The target is tRNA 2-thiouridine synthesizing protein A from Hyphomicrobiales: MTTTILDLSGLKCPLPALKTRKALGGIAPGDRLEVRCTDPLALIDIPHLVNEMGYRLENTGRDGERSVFLIEKPADPA

The starting design is an 89-residue minibinder: QKKNYILEIYVPKEKIDTSPEITVEEDEDGNKILRVSFGDNLKKLSKLDKEFKRYRQEYPSSIMTEEQFLLIKKNIIEQPEEIKKDLLQ

Predicted complex (target, then binder):
């Protein structure tokens, strides 16, 4: 199990969702992606994307000005 | 009365002049569609999948307001090259 960090600070919707979708396609099943954003719209866009992909949003939090999303790609596709 | 907000972005796979064309339309179900094309117009639908990369995202009105959706339009206008670059990768 590996966690990849994707820092998208300063990027505005729809860029955070575009880059998150691409990064999730590139990680192995069972791995995690930690996404960091500063755009307020990411609070809508990222959780919505994760839900549509059927992935798990494990945590949403803040680190200063940044919103932090911890996303898990399912290990068992069936 | 609940409608969805739909974002569609089209980027030509071949490099051409990249003046974005942006339309906001309403479909027959009342959904509001923000359509962005970085190239030739969308009237060439028969070639869309072969010649364009497409990004599509749908937002229920329960999670996004019209004001927030239109802010996406502003953001796209302000950063067109980064969006185009990301979609072509």

On one side of the target's site, nonpolar Cys13, Pro14, Leu15 and Leu18 lie among basic Lys12, Lys19, Arg21 and Lys22. On the other, a helical stretch presents Leu41, Ile44, His48, Leu49 and acidic Asp45 and Glu52. All structures and binding effects described here are computed, not measured. Each round mutates the parent, the best binder so far; mutated residues are the binder's, and the residues they touch are the target's.

Round 1 changes Leu71 to Phe in helix 2 and Ile83 to Val in helix 3. Leu71 rests on Leu41, and Ile83 on Pro14 and Leu15. Severe impairment of binding is predicted. No reliable complex emerges, leaving the cause open.

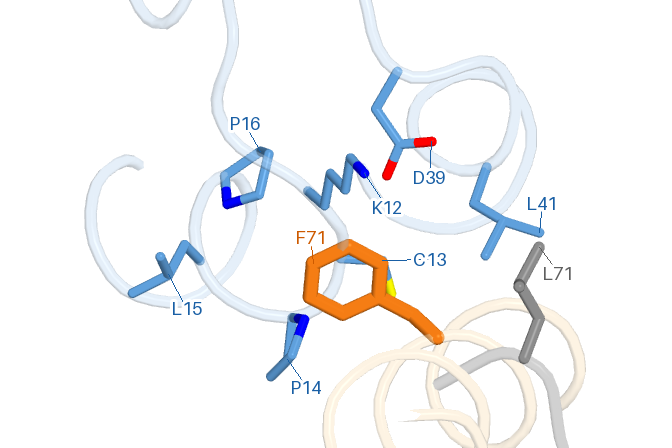
Leu71 to Phe is overlaid on the parent's pose near target Cys13, Pro14 and Leu41, with the old side chain gray, the new orange and target residues blue. In every panel, a dashed line is a polar contact in that particular model; only those that persist from model to model count as bonds in the text.

Round 2 changes Leu7 to Arg in strand 1 and Asn75 to Gln in helix 2. Leu7 touches Pro14, while Asn75 meets Lys12 and hydrogen-bonds to the Cys13 backbone. The prediction is strongly unfavorable. The binder's placement is uncertain, but a longer amide may miss that backbone.

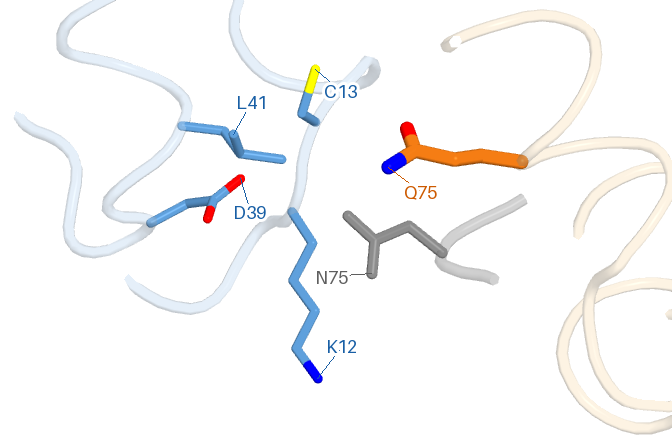
Asn75 to Gln is overlaid on the parent's pose near target Lys12 and Cys13.

Round 3 changes Tyr55 to Val in strand 4 and Glu78 to Arg in helix 2. Tyr55 lies against Leu18, and Glu78 forms a salt bridge with Lys12. The variant is predicted to be far less able to bind. Its contacts are unresolved; lost packing and charge repulsion are both plausible.

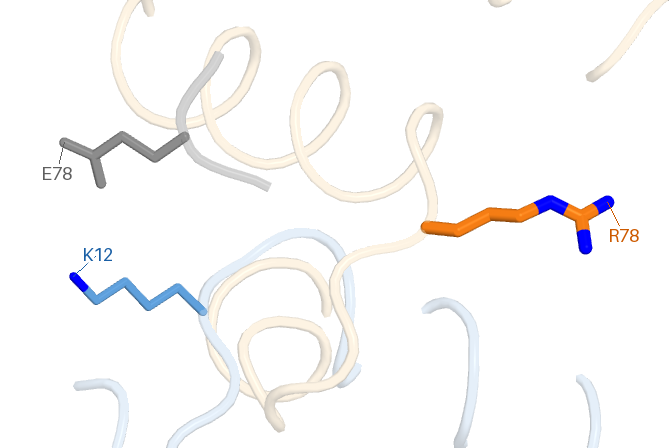
Glu78 to Arg is overlaid on the parent's pose beside target Lys12.

Round 4 changes Gln57 to Arg in strand 4, and Leu71 to Gln. Gln57 hydrogen-bonds to Arg21, His48 and Glu52, while Leu71 touches Leu41. Binding is predicted to improve, and both mutations enter the parent. Arg57 forms salt bridges with Asp45 and Glu52 and leans on Leu49, while Gln71 still meets Leu41. A long, positive side chain seems well suited to spanning these acids.

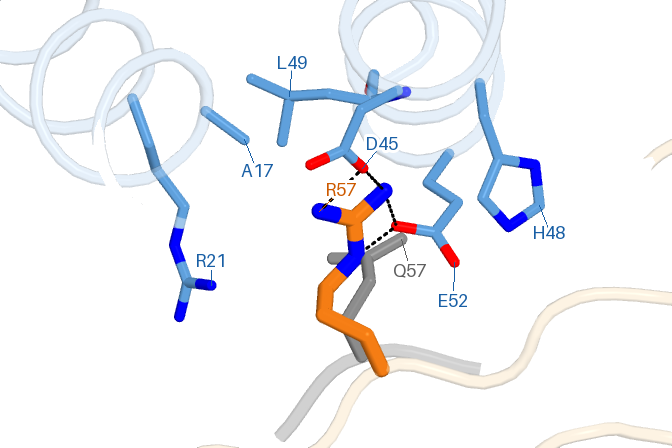
Gln57 to Arg is shown among target Arg21, Asp45, His48, Leu49 and Glu52.

Round 5 changes Arg54 to Pro in strand 4 and returns Gln71 to Leu. Arg54 has no lasting target contact, and Gln71 touches Leu41. No appreciable effect is predicted, so the parent stays. Leu71 keeps that contact, although binder Leu7, Ile72 and Glu78 lose theirs. This tolerance suggests that Arg57 supplies the gain in round 4, though the accompanying proline clouds the comparison.

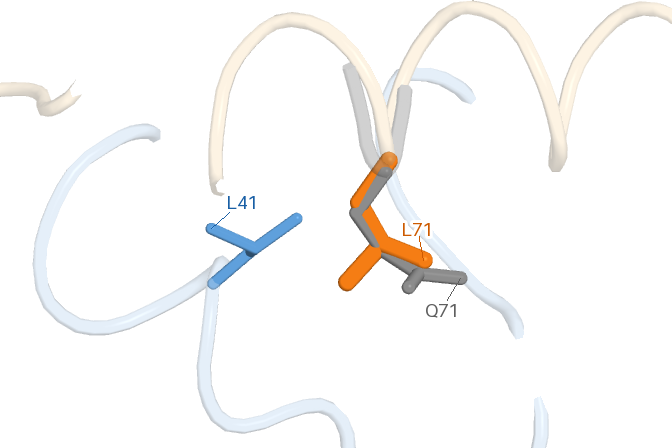
Gln71 to Leu is shown beside target Leu41.

Round 6 changes Ile63 to Phe and Gln89 to Tyr, both in loops. Ile63 nestles against Ile44 and His48, and Gln89 makes a backbone hydrogen bond to Lys22. The variant is expected to bind far less well. Phe63 only grazes Ile44, Tyr89 hardly reaches Lys22, and binder Leu7 leaves Pro14. A ring may fit poorly at position 63.

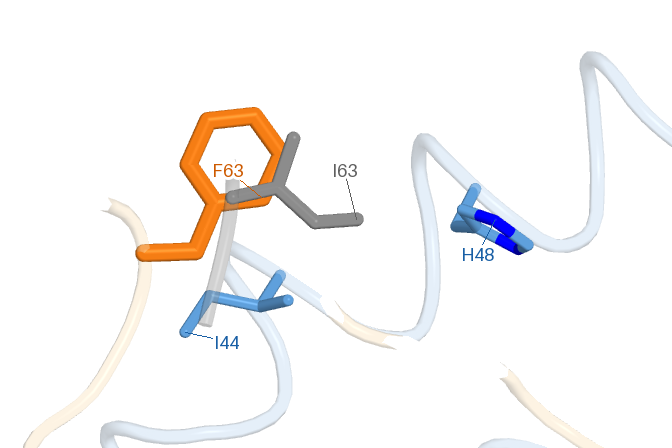
Ile63 to Phe is shown beside target Ile44 and His48.

Round 7 changes Arg57 to His and Ile63 to Tyr. Arg57 bridges Asp45 and Glu52, while Ile63 touches Ile44 and His48. A large impairment is predicted. His57 touches His48 but offers the acids only hydrogen bonds, and Tyr63 retains just Ile44. Lost charge, an ill-fitting ring or both could be responsible.

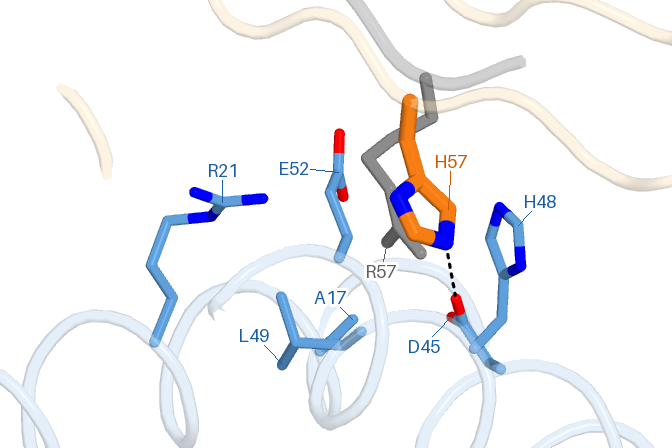
Arg57 to His is shown among target Asp45, His48 and Glu52.

Round 8 changes Tyr59 to Asp in strand 4 and Ile72 to Ser in helix 2. Tyr59 lies across Asp45 and His48, hydrogen-bonding to the former, and Ile72 touches Cys13. The computed effect is very unfavorable. No dependable pose results; Asp59 may repel Asp45, and both replacements give up nonpolar surface.

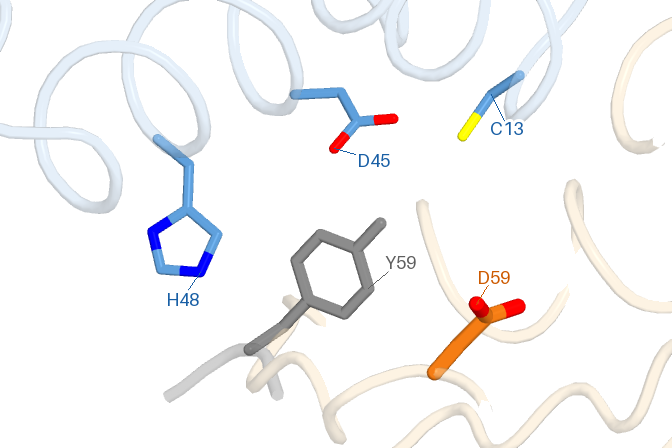
Tyr59 to Asp is overlaid on the parent's pose near target Cys13, Asp45 and His48.

Round 9 changes Tyr59 to Phe and, in helix 3, Asp86 to Glu. Tyr59 covers Asp45 and His48, while Asp86 pairs with Lys19. The variant is expected to be better able to bind, and becomes the parent. Phe59 keeps the packing without the hydrogen bond, and binder Leu7 leaves Pro14. Glu86 lies along Leu15, Leu18 and Lys19, forms salt bridges with Lys19 and Lys22, and makes a backbone hydrogen bond to Lys22. Its extra reach plausibly helps, though neither mutation is tested alone.

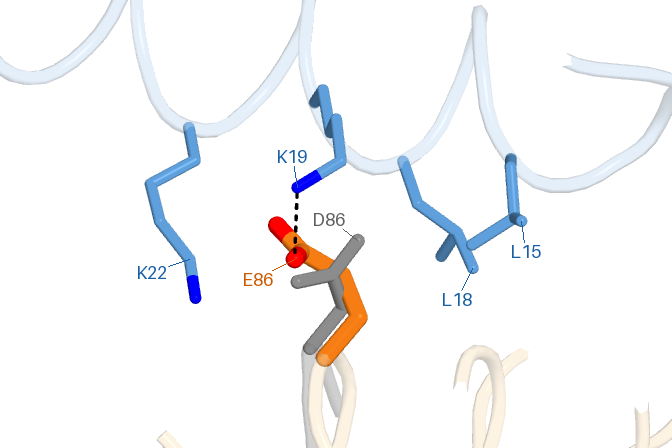
Asp86 to Glu is shown among target Leu15, Leu18, Lys19 and Lys22.

Round 10 returns Phe59 to Tyr and changes Glu86 to Phe. Phe59 rests on Asp45 and His48, and Glu86 bridges Lys19 and Lys22. Binding is predicted to weaken. Tyr59 regains its hydrogen bond, and binder Leu7 and Arg57 add contacts. Phe86 touches both lysines but cannot pair with their charges, a loss that may outweigh those gains.

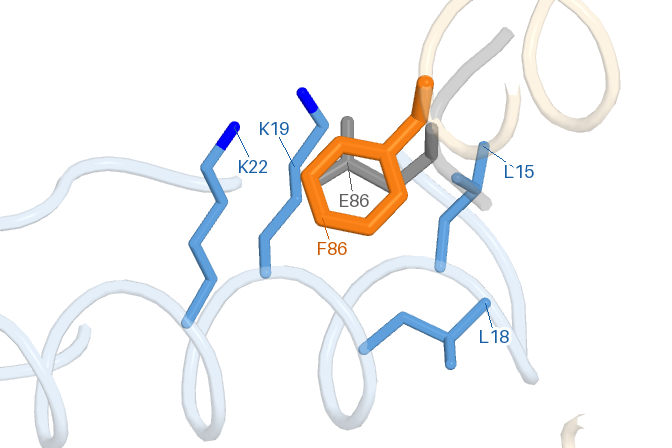
Glu86 to Phe is shown among target Leu15, Leu18, Lys19 and Lys22.

Round 11 changes Gln1 to Gly at the N-terminus and Gln68 to Asn in helix 2. Gln1 has no regular partner, and Gln68 touches Leu41. The predicted effect is negligible, and neither mutation is kept. The shorter amide still reaches Leu41, which apparently suffices, although binder Ile72 leaves Cys13.

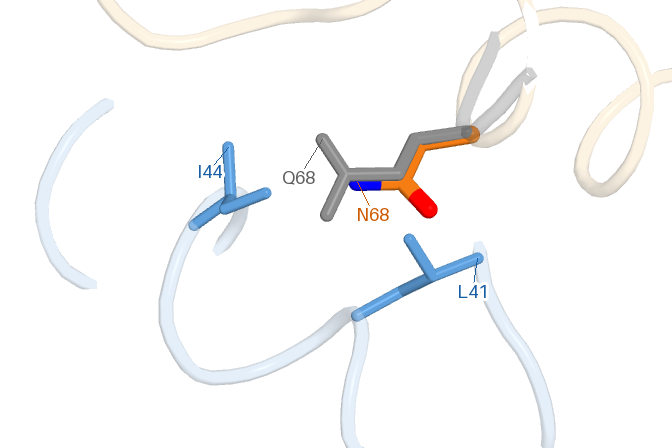
Gln68 to Asn is shown beside target Leu41 and Ile44.

Round 12 changes Arg57 to Tyr and Gln71 to Ile. Arg57 engages Asp45, Leu49 and Glu52, and Gln71 meets Leu41. The variant is expected to be much less able to bind. Ile71 still touches Leu41, but Tyr57 turns to Leu18, while binder Tyr55 loses Leu18 and Phe59 loses Asp45. The missing salt bridges are a likely cause.

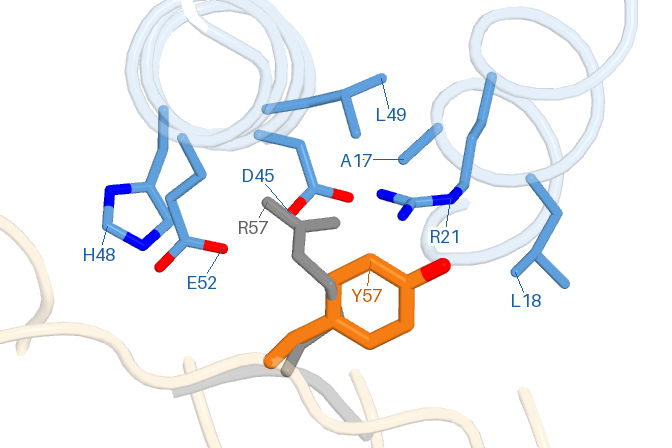
Arg57 to Tyr is shown among target Leu18, Asp45, Leu49 and Glu52.

Round 13 changes Glu58 to Gln in strand 4, and Gln89 to Glu. Glu58 makes a backbone hydrogen bond to His48, and Gln89 now only brushes Lys22. The computed result is a wash, and the parent stays. Both contacts persist, presumably because neither depends much on the side chain.

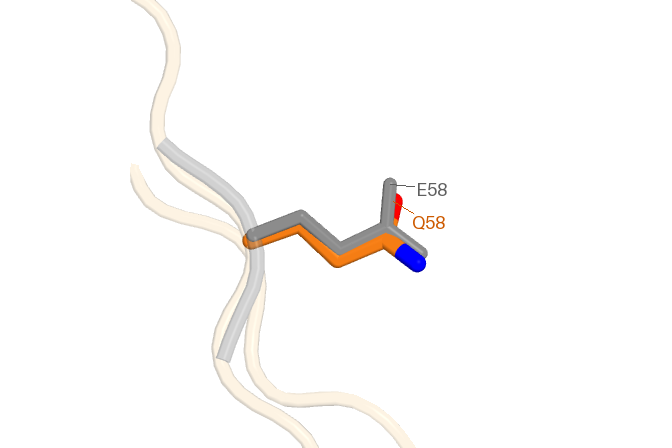
Glu58 to Gln is shown with no target residue near enough to draw.

Round 14 changes Arg57 to Lys and, in helix 3, Leu87 to Val. Arg57 pairs with Asp45 and Glu52, and Leu87 presses on Leu18. The prediction is sharply unfavorable. Without a trustworthy structure, the loss cannot be assigned to lysine's smaller charged group or valine's shorter reach.

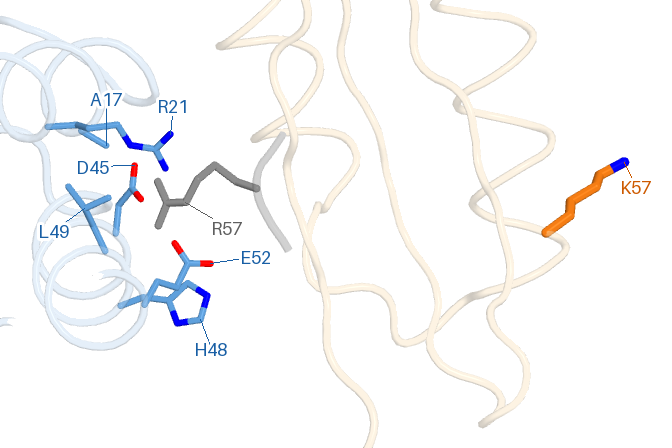
Arg57 to Lys is overlaid on the parent's pose near target Asp45 and Glu52.

Round 15 changes Pro80 to Ala and Leu87 to Ile, both in helix 3. Pro80 makes no consistent target contact, while Leu87 meets Leu18. The variant is predicted to bind far more poorly. Its pose is uncertain; branching near the backbone may spoil packing at position 87, or proline may help set the start of the helix.

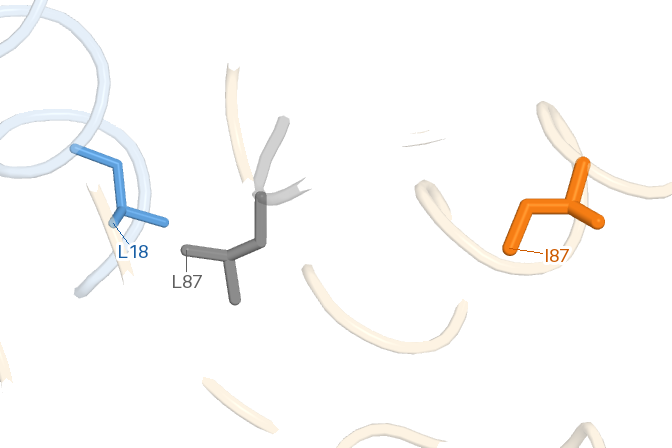
Leu87 to Ile is overlaid on the parent's pose beside target Leu18.

Round 16 changes Gln68 to Arg and returns Glu86 to Asp. Gln68 touches Leu41, and Glu86 bridges Lys19 and Lys22. Impairment is expected. Arg68 adds Pro40, while Asp86 keeps Lys19 and gains a backbone hydrogen bond to Arg21 but loses Leu15 and Lys22. The binder shifts, gaining contacts through Ile9 and Tyr55 as Arg57 leaves Leu49 and Glu58 and Phe59 leave His48. Either mutation could drive this rearrangement.

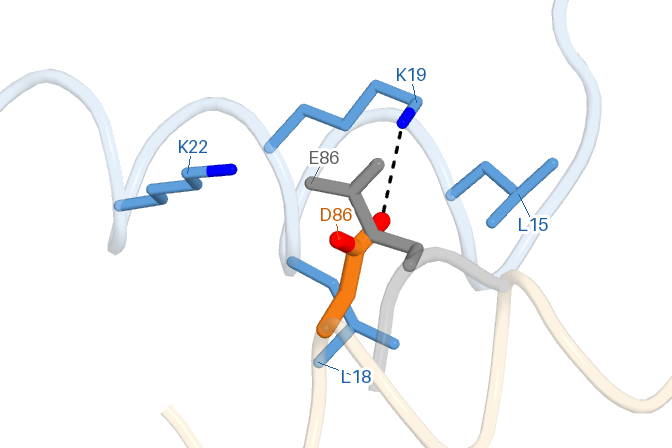
Glu86 to Asp is shown among target Leu15, Leu18, Lys19 and Lys22.

The best predicted binder comes from round 9 and carries Gln57 to Arg, Tyr59 to Phe, Leu71 to Gln and Asp86 to Glu: QKKNYILEIYVPKEKIDTSPEITVEEDEDGNKILRVSFGDNLKKLSKLDKEFKRYRREFPSSIMTEEQFLQIKKNIIEQPEEIKKELLQ

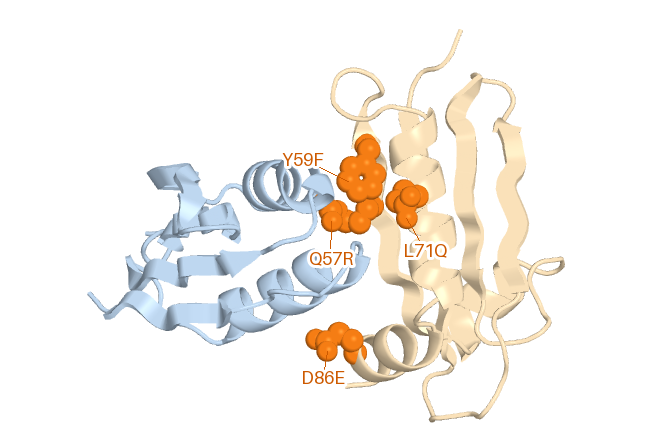
The final complex shows the target in pale blue, the binder in pale orange and the side chains that differ from the start as orange spheres.

The predictions favor long, complementary charges on both sides of the site: binder Arg57 between target Asp45 and Glu52, and binder Glu86 between target Lys19 and Lys22. They also favor close nonpolar packing, with the binder's Phe59 over Asp45 and His48, Ile63 against Ile44 and His48, Ile72, Ile76 and Ile83 along Cys13 to Leu15, and Tyr55 and Leu87 on Leu18. Binder Asn75 and Gln79 hydrogen-bond to the target's backbone. There appears to be room for Glu or Gln at binder positions 58 and 89, Gln or Asn at 68, and Gln or Leu at 71.

Because the mutations come in pairs, each warning is an inference. The predictions argue against replacing Arg57, even with lysine, against shortening or neutralizing Glu86, and against an acid at position 59, an aromatic ring at 63, or valine or isoleucine at 87.